# Interface substitutions in a minibinder against a Sphingomonas DUF6894 protein

The target is a DUF6894 domain-containing protein from Sphingomonas.

Target sequence: MPRFDIHIDDGELTGSGVGCTFPDMDAAVAATVHAASLKAEERALCGHRAQRLVCEVLEHGTKNRRHFDVVLRASIP

Starting binder sequence: SRRARRRLSVEELLAIAAMSREERLEFLVERYLASLPGPPTPEQIRQARSNVERLAELHRNLPSPDSGAYEYILN

Folding the sequences together gives this model.
């Protein structure tokens, strides 16, 4: 099963997951979007409003990579 | 007062994302409630659950295989 390196940058710190296992790049990207969304939700609950999380997913043993942003604007009554 | 929340690692975020929907939402609720200065009231608990559920339901699209910008907007 292919392995991926995942990076999520929240504007303060880049977190990394090394050698994460997924069936394919699409699955790795979907999991990363979900992970970044969770981080953004946590930060929104703590009062962070506009957030841009910069994400990168790299497939081991290939040159395949994805680079994308997760942008969250929270409006919590 | 000081916030006592530890930052979640990428591995922790991925593990939480792989939990059942109920377990994942409960984790976020408990984490938010733990950040409050005192014991949460029933209304705070209800509001936290509502906020977490609403945030989780805004995730409608998976990213394409090619890189690009994704946007989640909470109202």
């Amino acid at each position: 099963m292919p392995r991926f390196d995942i990076h999520i940058d929240d504007g303060e710190l880049t977190g990394s997951g090394v050698g994460c296992t997924f069936p394919d790049m699409d699955a790795a990207v979907a999991a990363t979007v979900h992970a970044a969304s969770l981080k953004a939700e946590e930060r929104a609950l703590c009062g962070h409003r506009a957030q841009r999380l910069v994400c990168e997913v790299l497939e081991h043993g290939t040159k395949n990579r994805r680079h994308f942003d997760v942008v969250l604007r929270a409006s919590i009554p | 007062s000081r916030r006592a929340r530890r930052r979640l690692s990428v591995e922790e975020l991925l593990a939480i994302a792989a939990m059942s929907r109920e377990e994942r939402l409960e984790f976020l609720v408990e984490r938010y409630l733990a950040s409050l200065p005192g014991p949460p009231t029933p209304e705070q608990i209800r509001q936290a659950r509502s906020n977490v559920e609403r945030l989780a339901e805004l995730h409608r699209n998976l990213p394409s295989p090619d890189s690009g910008a994704y946007e989640y907007i909470l109202n």

All structures and effects on binding described here are computed predictions rather than measurements.

## The helical face and adjoining loop

The first variant changes binder histidine 59 to serine. In the starting design, this third-helix histidine rests against target His34. The predicted outcome is a gain of affinity. Ser59 hydrogen-bonds to target Glu41 and binder Leu62 reaches target Val33, although binder Gly68 and Tyr70 lose contacts with the target strand. The new hydrogen bond may account for the gain, and this variant becomes the baseline.

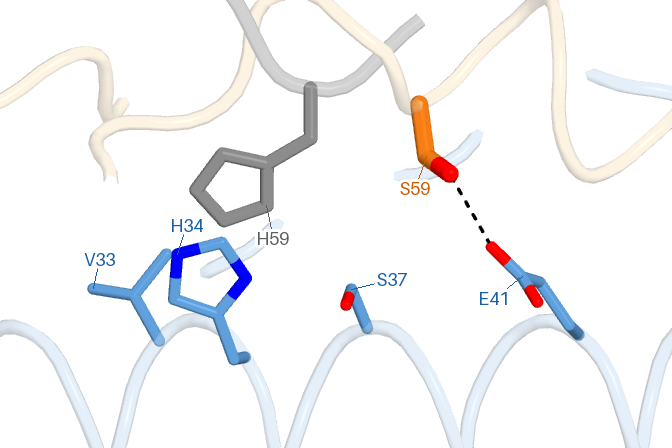
Histidine 59 to serine, with the old side chain in gray, the new one in orange, and target Val33, His34, Ser37 and Glu41 in blue. Only one of the repeated predictions is pictured each time, with dashes for its possible hydrogen bonds; the text counts only contacts that most of the models share.

The next variant combines leucine 13 to isoleucine with tyrosine 70 to leucine. Binder Leu13, in the first helix, lies against target Ala35, Leu38 and Lys39, while Tyr70, in the binder's strand, has no stable contact. Swapping in this pair is expected to leave a far weaker binder. No reliable pose emerges, so contacts cannot show which substitution is responsible.

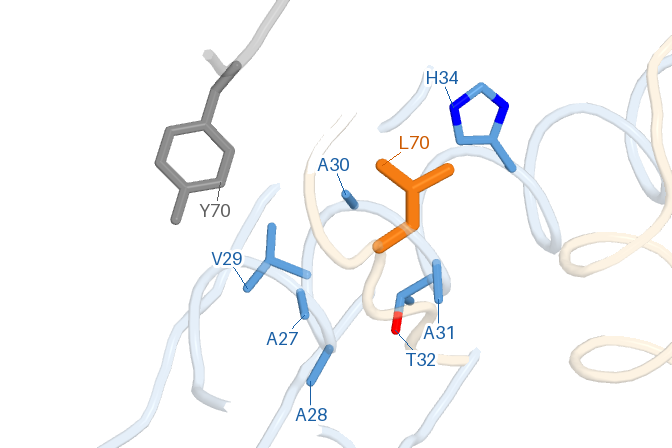
Tyrosine 70 to leucine, overlaid on the baseline pose near target Ala27 to Thr32 and His34.

Leucine 13 to valine alters the same helical contact, here alongside proline 65 to leucine, at a binder loop position with no regular target partner. Binding under these substitutions is predicted to be severely impaired. Again the binder cannot be placed with confidence. Valine and isoleucine both branch near the backbone and may suit this helix less well than leucine, but neither is tested alone.

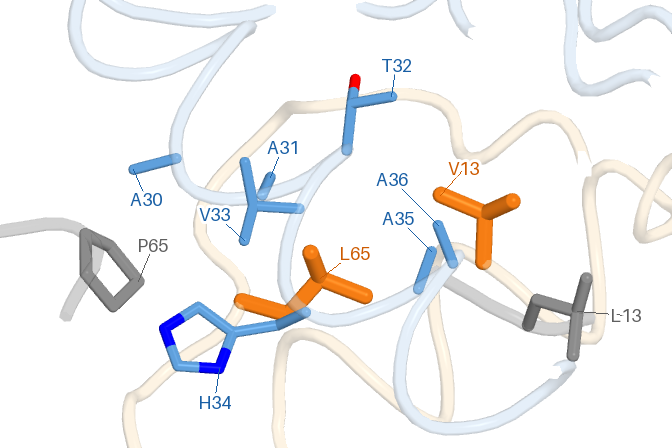
Proline 65 to leucine and leucine 13 to valine, overlaid on the baseline pose with target Ala30 to Ala36.

Proline 63 to tyrosine is paired with tyrosine 72 to lysine. The loop proline grazes target Val33, and the strand tyrosine leans on target Phe68. The predicted outcome is essentially unchanged affinity, and the baseline stays. Binder Tyr63 takes over the Val33 contact from Leu62, while Lys72 only brushes target Arg73. Packing gained and lost may roughly cancel.

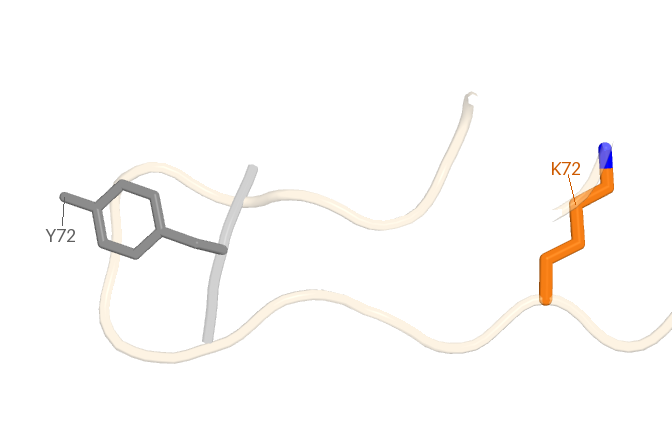
Tyrosine 72 to lysine, with the old binder overlaid on the new pose and no target residue near enough to draw.

Another variant joins isoleucine 16 to valine with proline 65 to arginine. Binder Ile16, in the first helix, touches target Leu38, whereas the proline has no lasting contact. Swapping in both is expected to give a much weaker binder. Val16 still reaches target Leu38 and Arg65 finds no partner. Elsewhere, binder Asn51 and Leu62 lose contacts while Gly68 and Tyr70 gain them, suggesting that the loop rearranges.

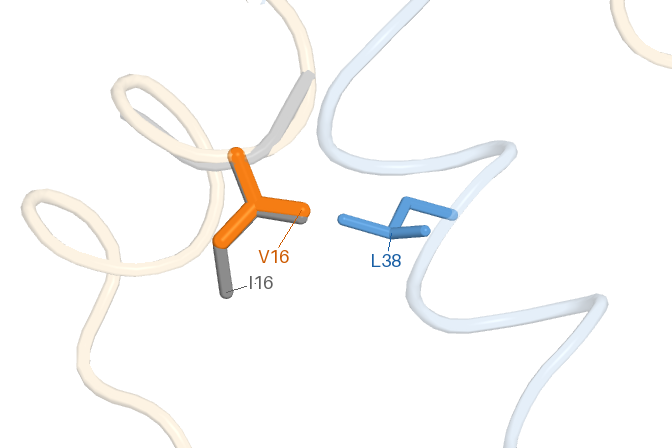
Isoleucine 16 to valine, beside target Leu38.

Valine 10 to phenylalanine enlarges a first-helix residue that nestles among target Ile6, Ile8, Gly15, Ser16 and Gly17. Modelled binding is severely impaired. No dependable pose results, plausibly because this patch of target sheet has too little room for an aromatic ring.

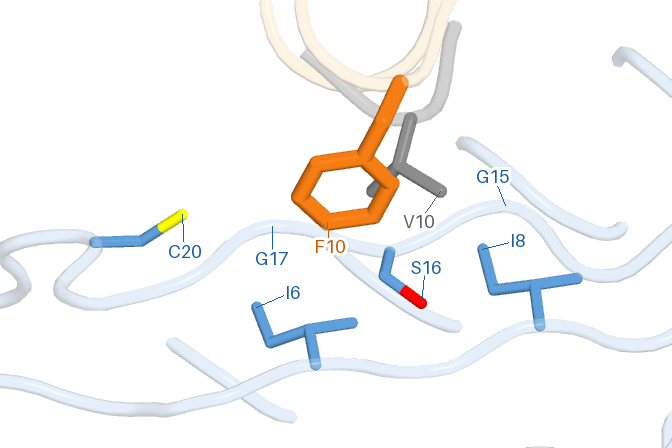
Valine 10 to phenylalanine, with target Ile6, Ile8, Gly15, Ser16, Gly17 and Cys20.

Proline 65 to tryptophan changes only the loop residue that lacks a steady partner. The predicted outcome is a large loss of affinity. Trp65 skims target Val29 and binder Tyr70 meets target Val33, neither of which explains the loss. Since leucine and arginine at this position also accompany large losses, the rigid proline probably helps shape the loop leading into the binder's strand.

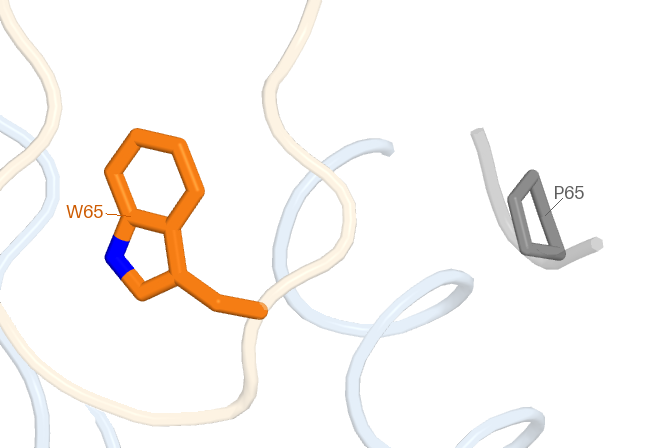
Proline 65 to tryptophan, with the old binder overlaid on the new pose and no target residue within drawing range.

## The strand pairing and helical packing

Glutamate 71 to arginine and tyrosine 72 to valine alter neighbors in the binder's strand. Glu71 has no consistent contact, and Tyr72 rests on target Phe68. Swapping in the pair is expected to produce a stronger binder, and both substitutions enter the baseline. Arg71 forms a salt bridge with target Asp69, despite the like charge of target Arg52 nearby, and Val72 makes a backbone hydrogen bond with target Val71. Charge pairing and valine's preference for strands may both contribute.

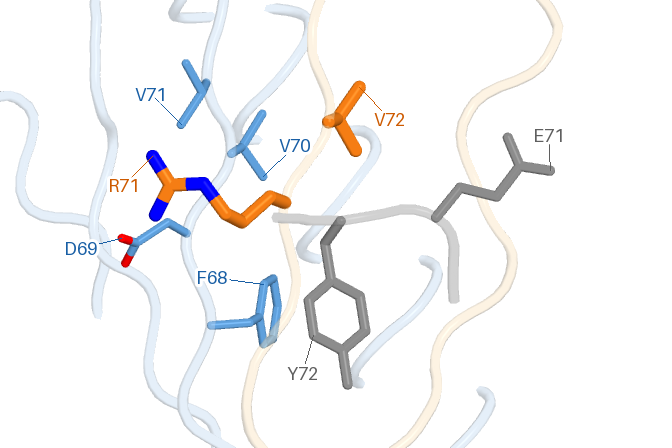
Tyrosine 72 to valine and glutamate 71 to arginine, with target Phe68, Asp69, Val70 and Val71.

In the third helix, valine 52 to alanine accompanies serine 59 to arginine. The valine touches target Leu45, and the serine hydrogen-bonds to target Glu41. Binding is predicted to be roughly preserved, and neither substitution is kept. Ala52 still contacts target Leu45, while Arg59 forms a salt bridge with target Glu41 and a hydrogen bond with target His34. Both replacements appear able to fill the earlier roles.

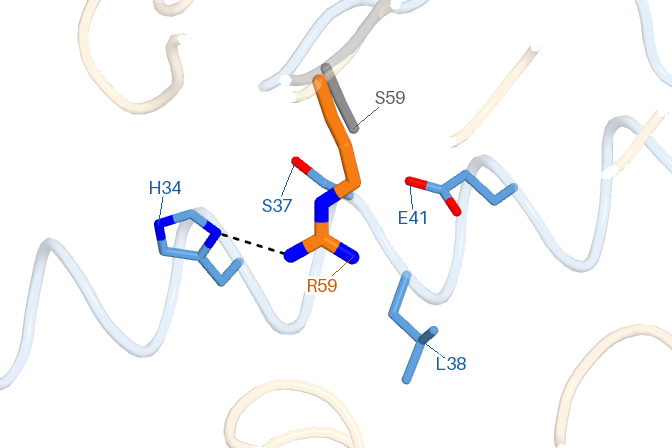
Serine 59 to arginine, with target His34, Ser37, Leu38 and Glu41.

Methionine 19 to glycine and glycine 68 to glutamate affect two binder loops. Met19 has no persistent target contact, and Gly68 lightly touches target His67. The predicted outcome is a loss of affinity. Neither new residue engages the target, and helical packing shifts, with binder Leu13 leaving target Leu38. Adding one glycine and removing another may disturb the loop conformations.

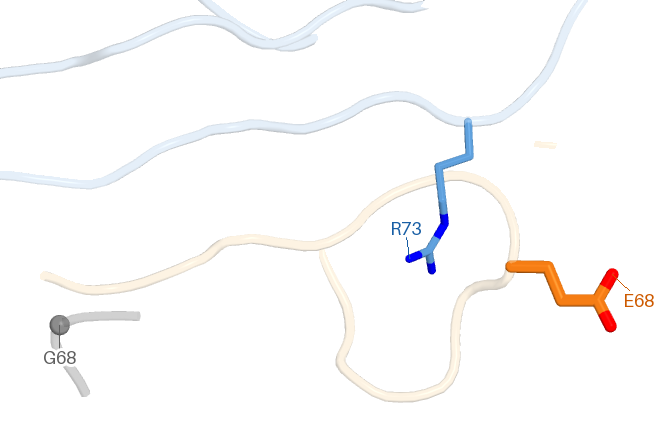
Glycine 68 to glutamate near target Arg73, with the old binder overlaid on the new pose.

Valine 10 to alanine shrinks the side chain seated against target Ile6, Ile8 and Gly15 to Gly17. Swapping in alanine is expected to leave a far weaker binder. As with phenylalanine, the pose is uncertain. Losses with both a smaller and a larger residue suggest that this site needs a close fit in size.

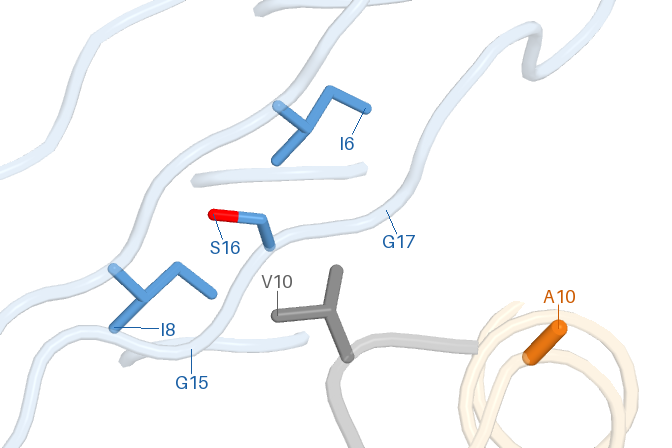
Valine 10 to alanine, overlaid on the baseline pose with target Ile6, Ile8, Gly15, Ser16 and Gly17.

Isoleucine 16 to valine and valine 52 to alanine now appear together, trimming side chains that touch target Leu38 and Leu45, respectively. Computed binding is about preserved, and the baseline is unchanged. Both smaller residues keep their partners. This tolerance suggests that the earlier loss with Val16 and Arg65 owes more to replacing the proline.

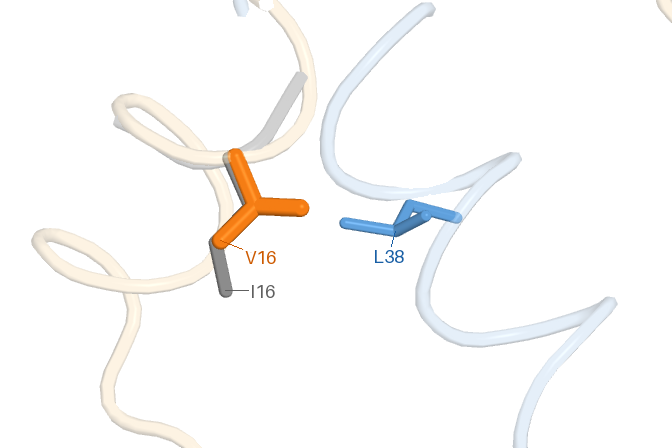
Isoleucine 16 to valine, shown with target Leu38.

Serine 59 to arginine is next combined with leucine 74 to tyrosine. Binder Ser59 bonds to target Glu41, while Leu74 lies against target Leu72 and pairs its backbone with target Arg73. The predicted outcome is a gain of affinity, and both substitutions are carried forward. Arg59 forms a salt bridge with target Glu41, Tyr74 settles on target Phe68, and binder Arg24 gains hydrogen bonds to target Ser37 and the His34 backbone. The backbone pairings also indicate that the binder's strand now runs antiparallel to the target's, having previously run parallel. Arg59 gives no gain alongside Ala52, which hints at a role for the tyrosine, but no variant isolates it.

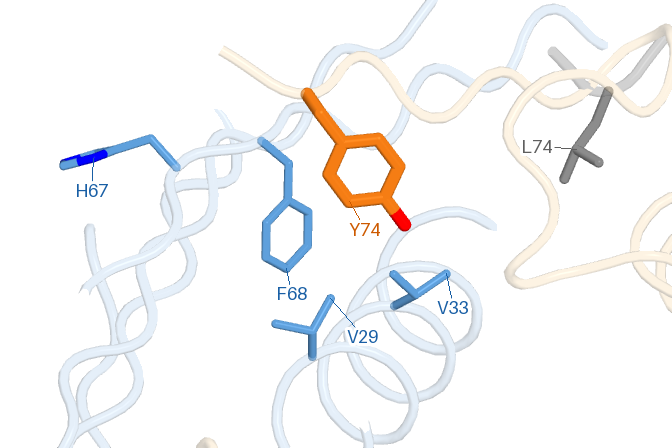
Leucine 74 to tyrosine, with target Val29, Val33, His67 and Phe68 and the old binder overlaid on the new pose.

## The rim of the interface

Tyrosine 32 to arginine replaces a second-helix residue lying against target Leu45. Swapping in arginine is expected to leave an about equally good binder, and it is not retained. Arg32 keeps the contact, probably through the nonpolar part of its side chain. Binder Arg7 loses its salt bridge with target Asp10, while binder Leu8, Arg24 and Arg54 pick up packing contacts.

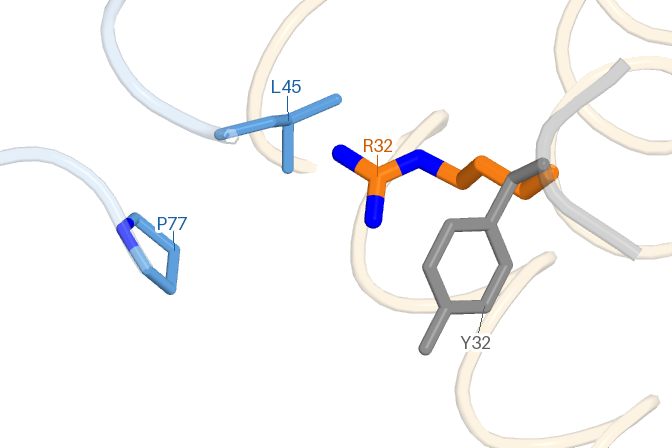
Tyrosine 32 to arginine, with target Leu45 and Pro77 and the old binder overlaid on the new pose.

Leucine 8 to phenylalanine and asparagine 75 to leucine lie toward opposite ends of the binder chain. Leu8 just reaches target Glu42, and Asn75 shares a backbone hydrogen bond with target His67. Binding under this pair is predicted to be impaired. Phe8 nevertheless spreads across target Ile8, Asp10, Leu13, Thr14, Gly15 and Lys39, and Leu75 keeps the backbone bond while adding packing. Binder Arg7 loses its contacts, but it does so without net cost in the preceding variant, so the contacts leave this result unexplained.

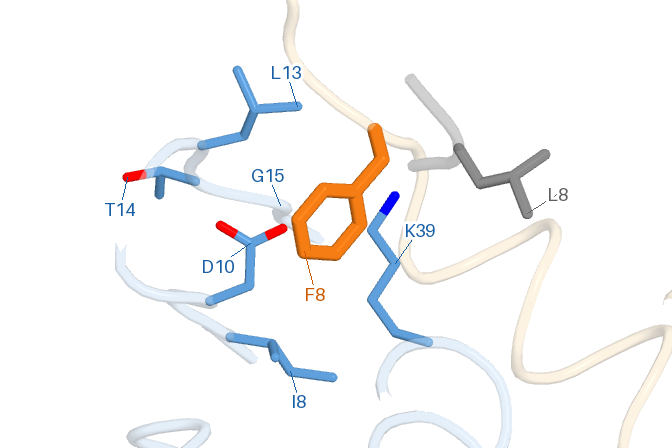
Leucine 8 to phenylalanine, with target Ile8, Asp10, Leu13 to Gly15 and Lys39 and the old binder overlaid on the new pose.

Alanine 69 to arginine changes the residue just before the binder's strand, whose backbone bonds to target Arg73. The predicted outcome is a loss of affinity. Arg69 forms a salt bridge with target Asp69, but the pose shifts, and binder Arg24 loses its hydrogen bonds and its salt bridge with target Glu41. The new charge pair may draw the binder out of a more favorable arrangement.

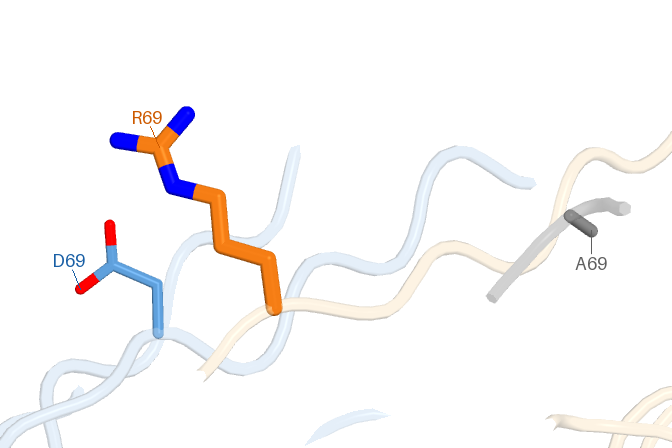
Alanine 69 to arginine near target Asp69, with the old binder overlaid on the new pose.

## The surface around target Leu45

Leucine 55 to methionine is combined with leucine 62 to tryptophan. Binder Leu55, in the third helix, contacts target Glu41, Leu45 and Ile76, and Leu62, in the following loop, touches target Val33. Swapping in both is expected to give a much weaker binder. Met55 exchanges target Leu45 for Leu72, Trp62 stays on target Val33, and binder Arg24 again loses its hydrogen bonds. Either the flexible methionine or the bulky tryptophan could be unsettling the helices.

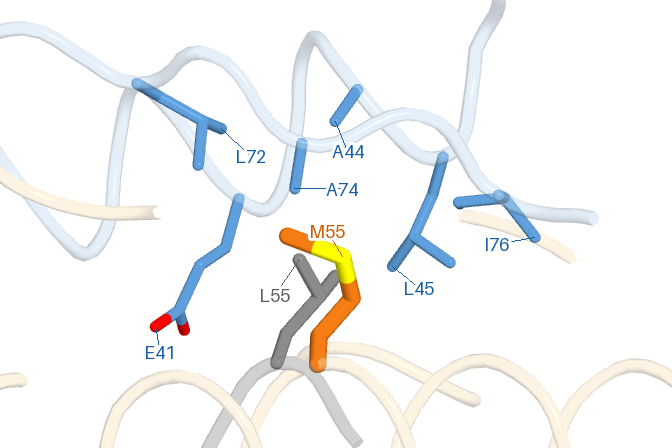
Leucine 55 to methionine, with target Glu41, Ala44, Leu45, Leu72, Ala74 and Ile76.

Leucine 28 to lysine and asparagine 51 to lysine add charges to the second and third helices. Binder Leu28 sits against target Leu38, Glu42 and Leu45, and Asn51 against target Ile76. Modelled binding is severely impaired. Lys28 forms salt bridges with target Glu41 and Glu42, and Lys51 contacts target Leu45 and Ile76, but the hydrogen bonds of binder Arg24 disappear. The salt bridges may not repay the cost of placing charges against nonpolar surface, although the two lysines cannot be judged separately.

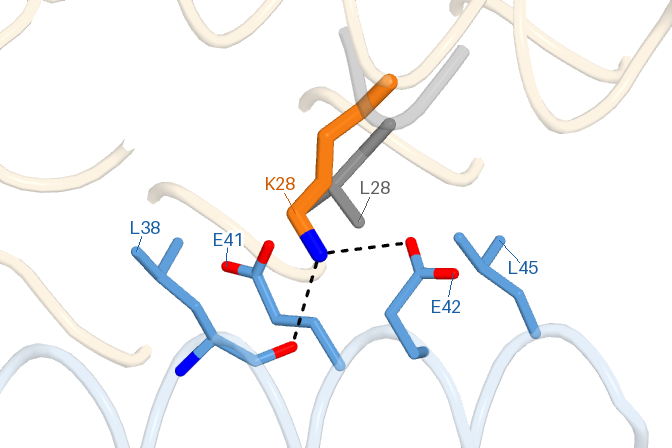
Leucine 28 to lysine, with target Leu38, Glu41, Glu42 and Leu45.

## The interface as a whole

The best design carries Arg59, Arg71, Val72 and Tyr74, with position 59 reached by way of serine. It is predicted to bind far better than the starting design, and its interface is modelled with confidence.

Final binder sequence: SRRARRRLSVEELLAIAAMSREERLEFLVERYLASLPGPPTPEQIRQARSNVERLAELRRNLPSPDSGAYRVIYN

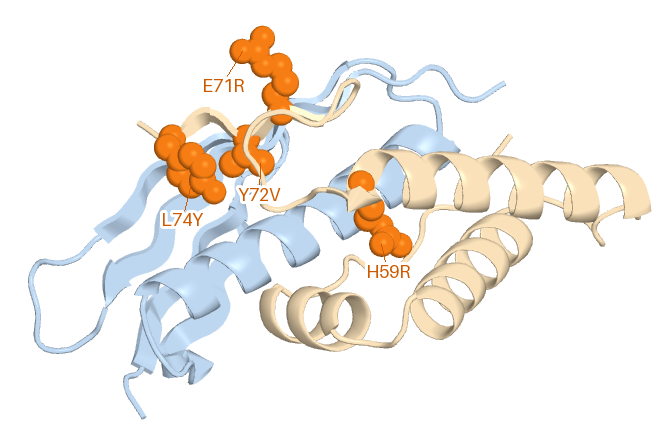
The final complex, with the target in pale blue, the binder in pale orange, and side chains that differ from the start as orange spheres.

The predictions favor closely fitted nonpolar side chains on the binder's helices. The clearest case is binder Val10, on the target sheet around Ile6 and Ile8. Leucines at binder positions 13, 28 and 55 cover the target helix around Leu38 and Leu45 and appear worth keeping, though that evidence comes from paired substitutions. Binder positions 16 and 52 tolerate smaller nonpolar residues, and position 32 accepts arginine.

Around target His34, Ser37 and Glu41, the predictions favor hydrogen-bond donors and positive charge, supplied by binder Arg24 and by serine or arginine at position 59. Along target His67 to Arg73, they favor a backbone-paired binder strand carrying Arg71, with Val72 and Tyr74 against target Phe68.

The changes to avoid are resizing binder Val10, replacing binder Pro65 even though it has no steady target contact, and adding bulk or salt bridges at the expense of existing leucine packing or the hydrogen bonds of binder Arg24.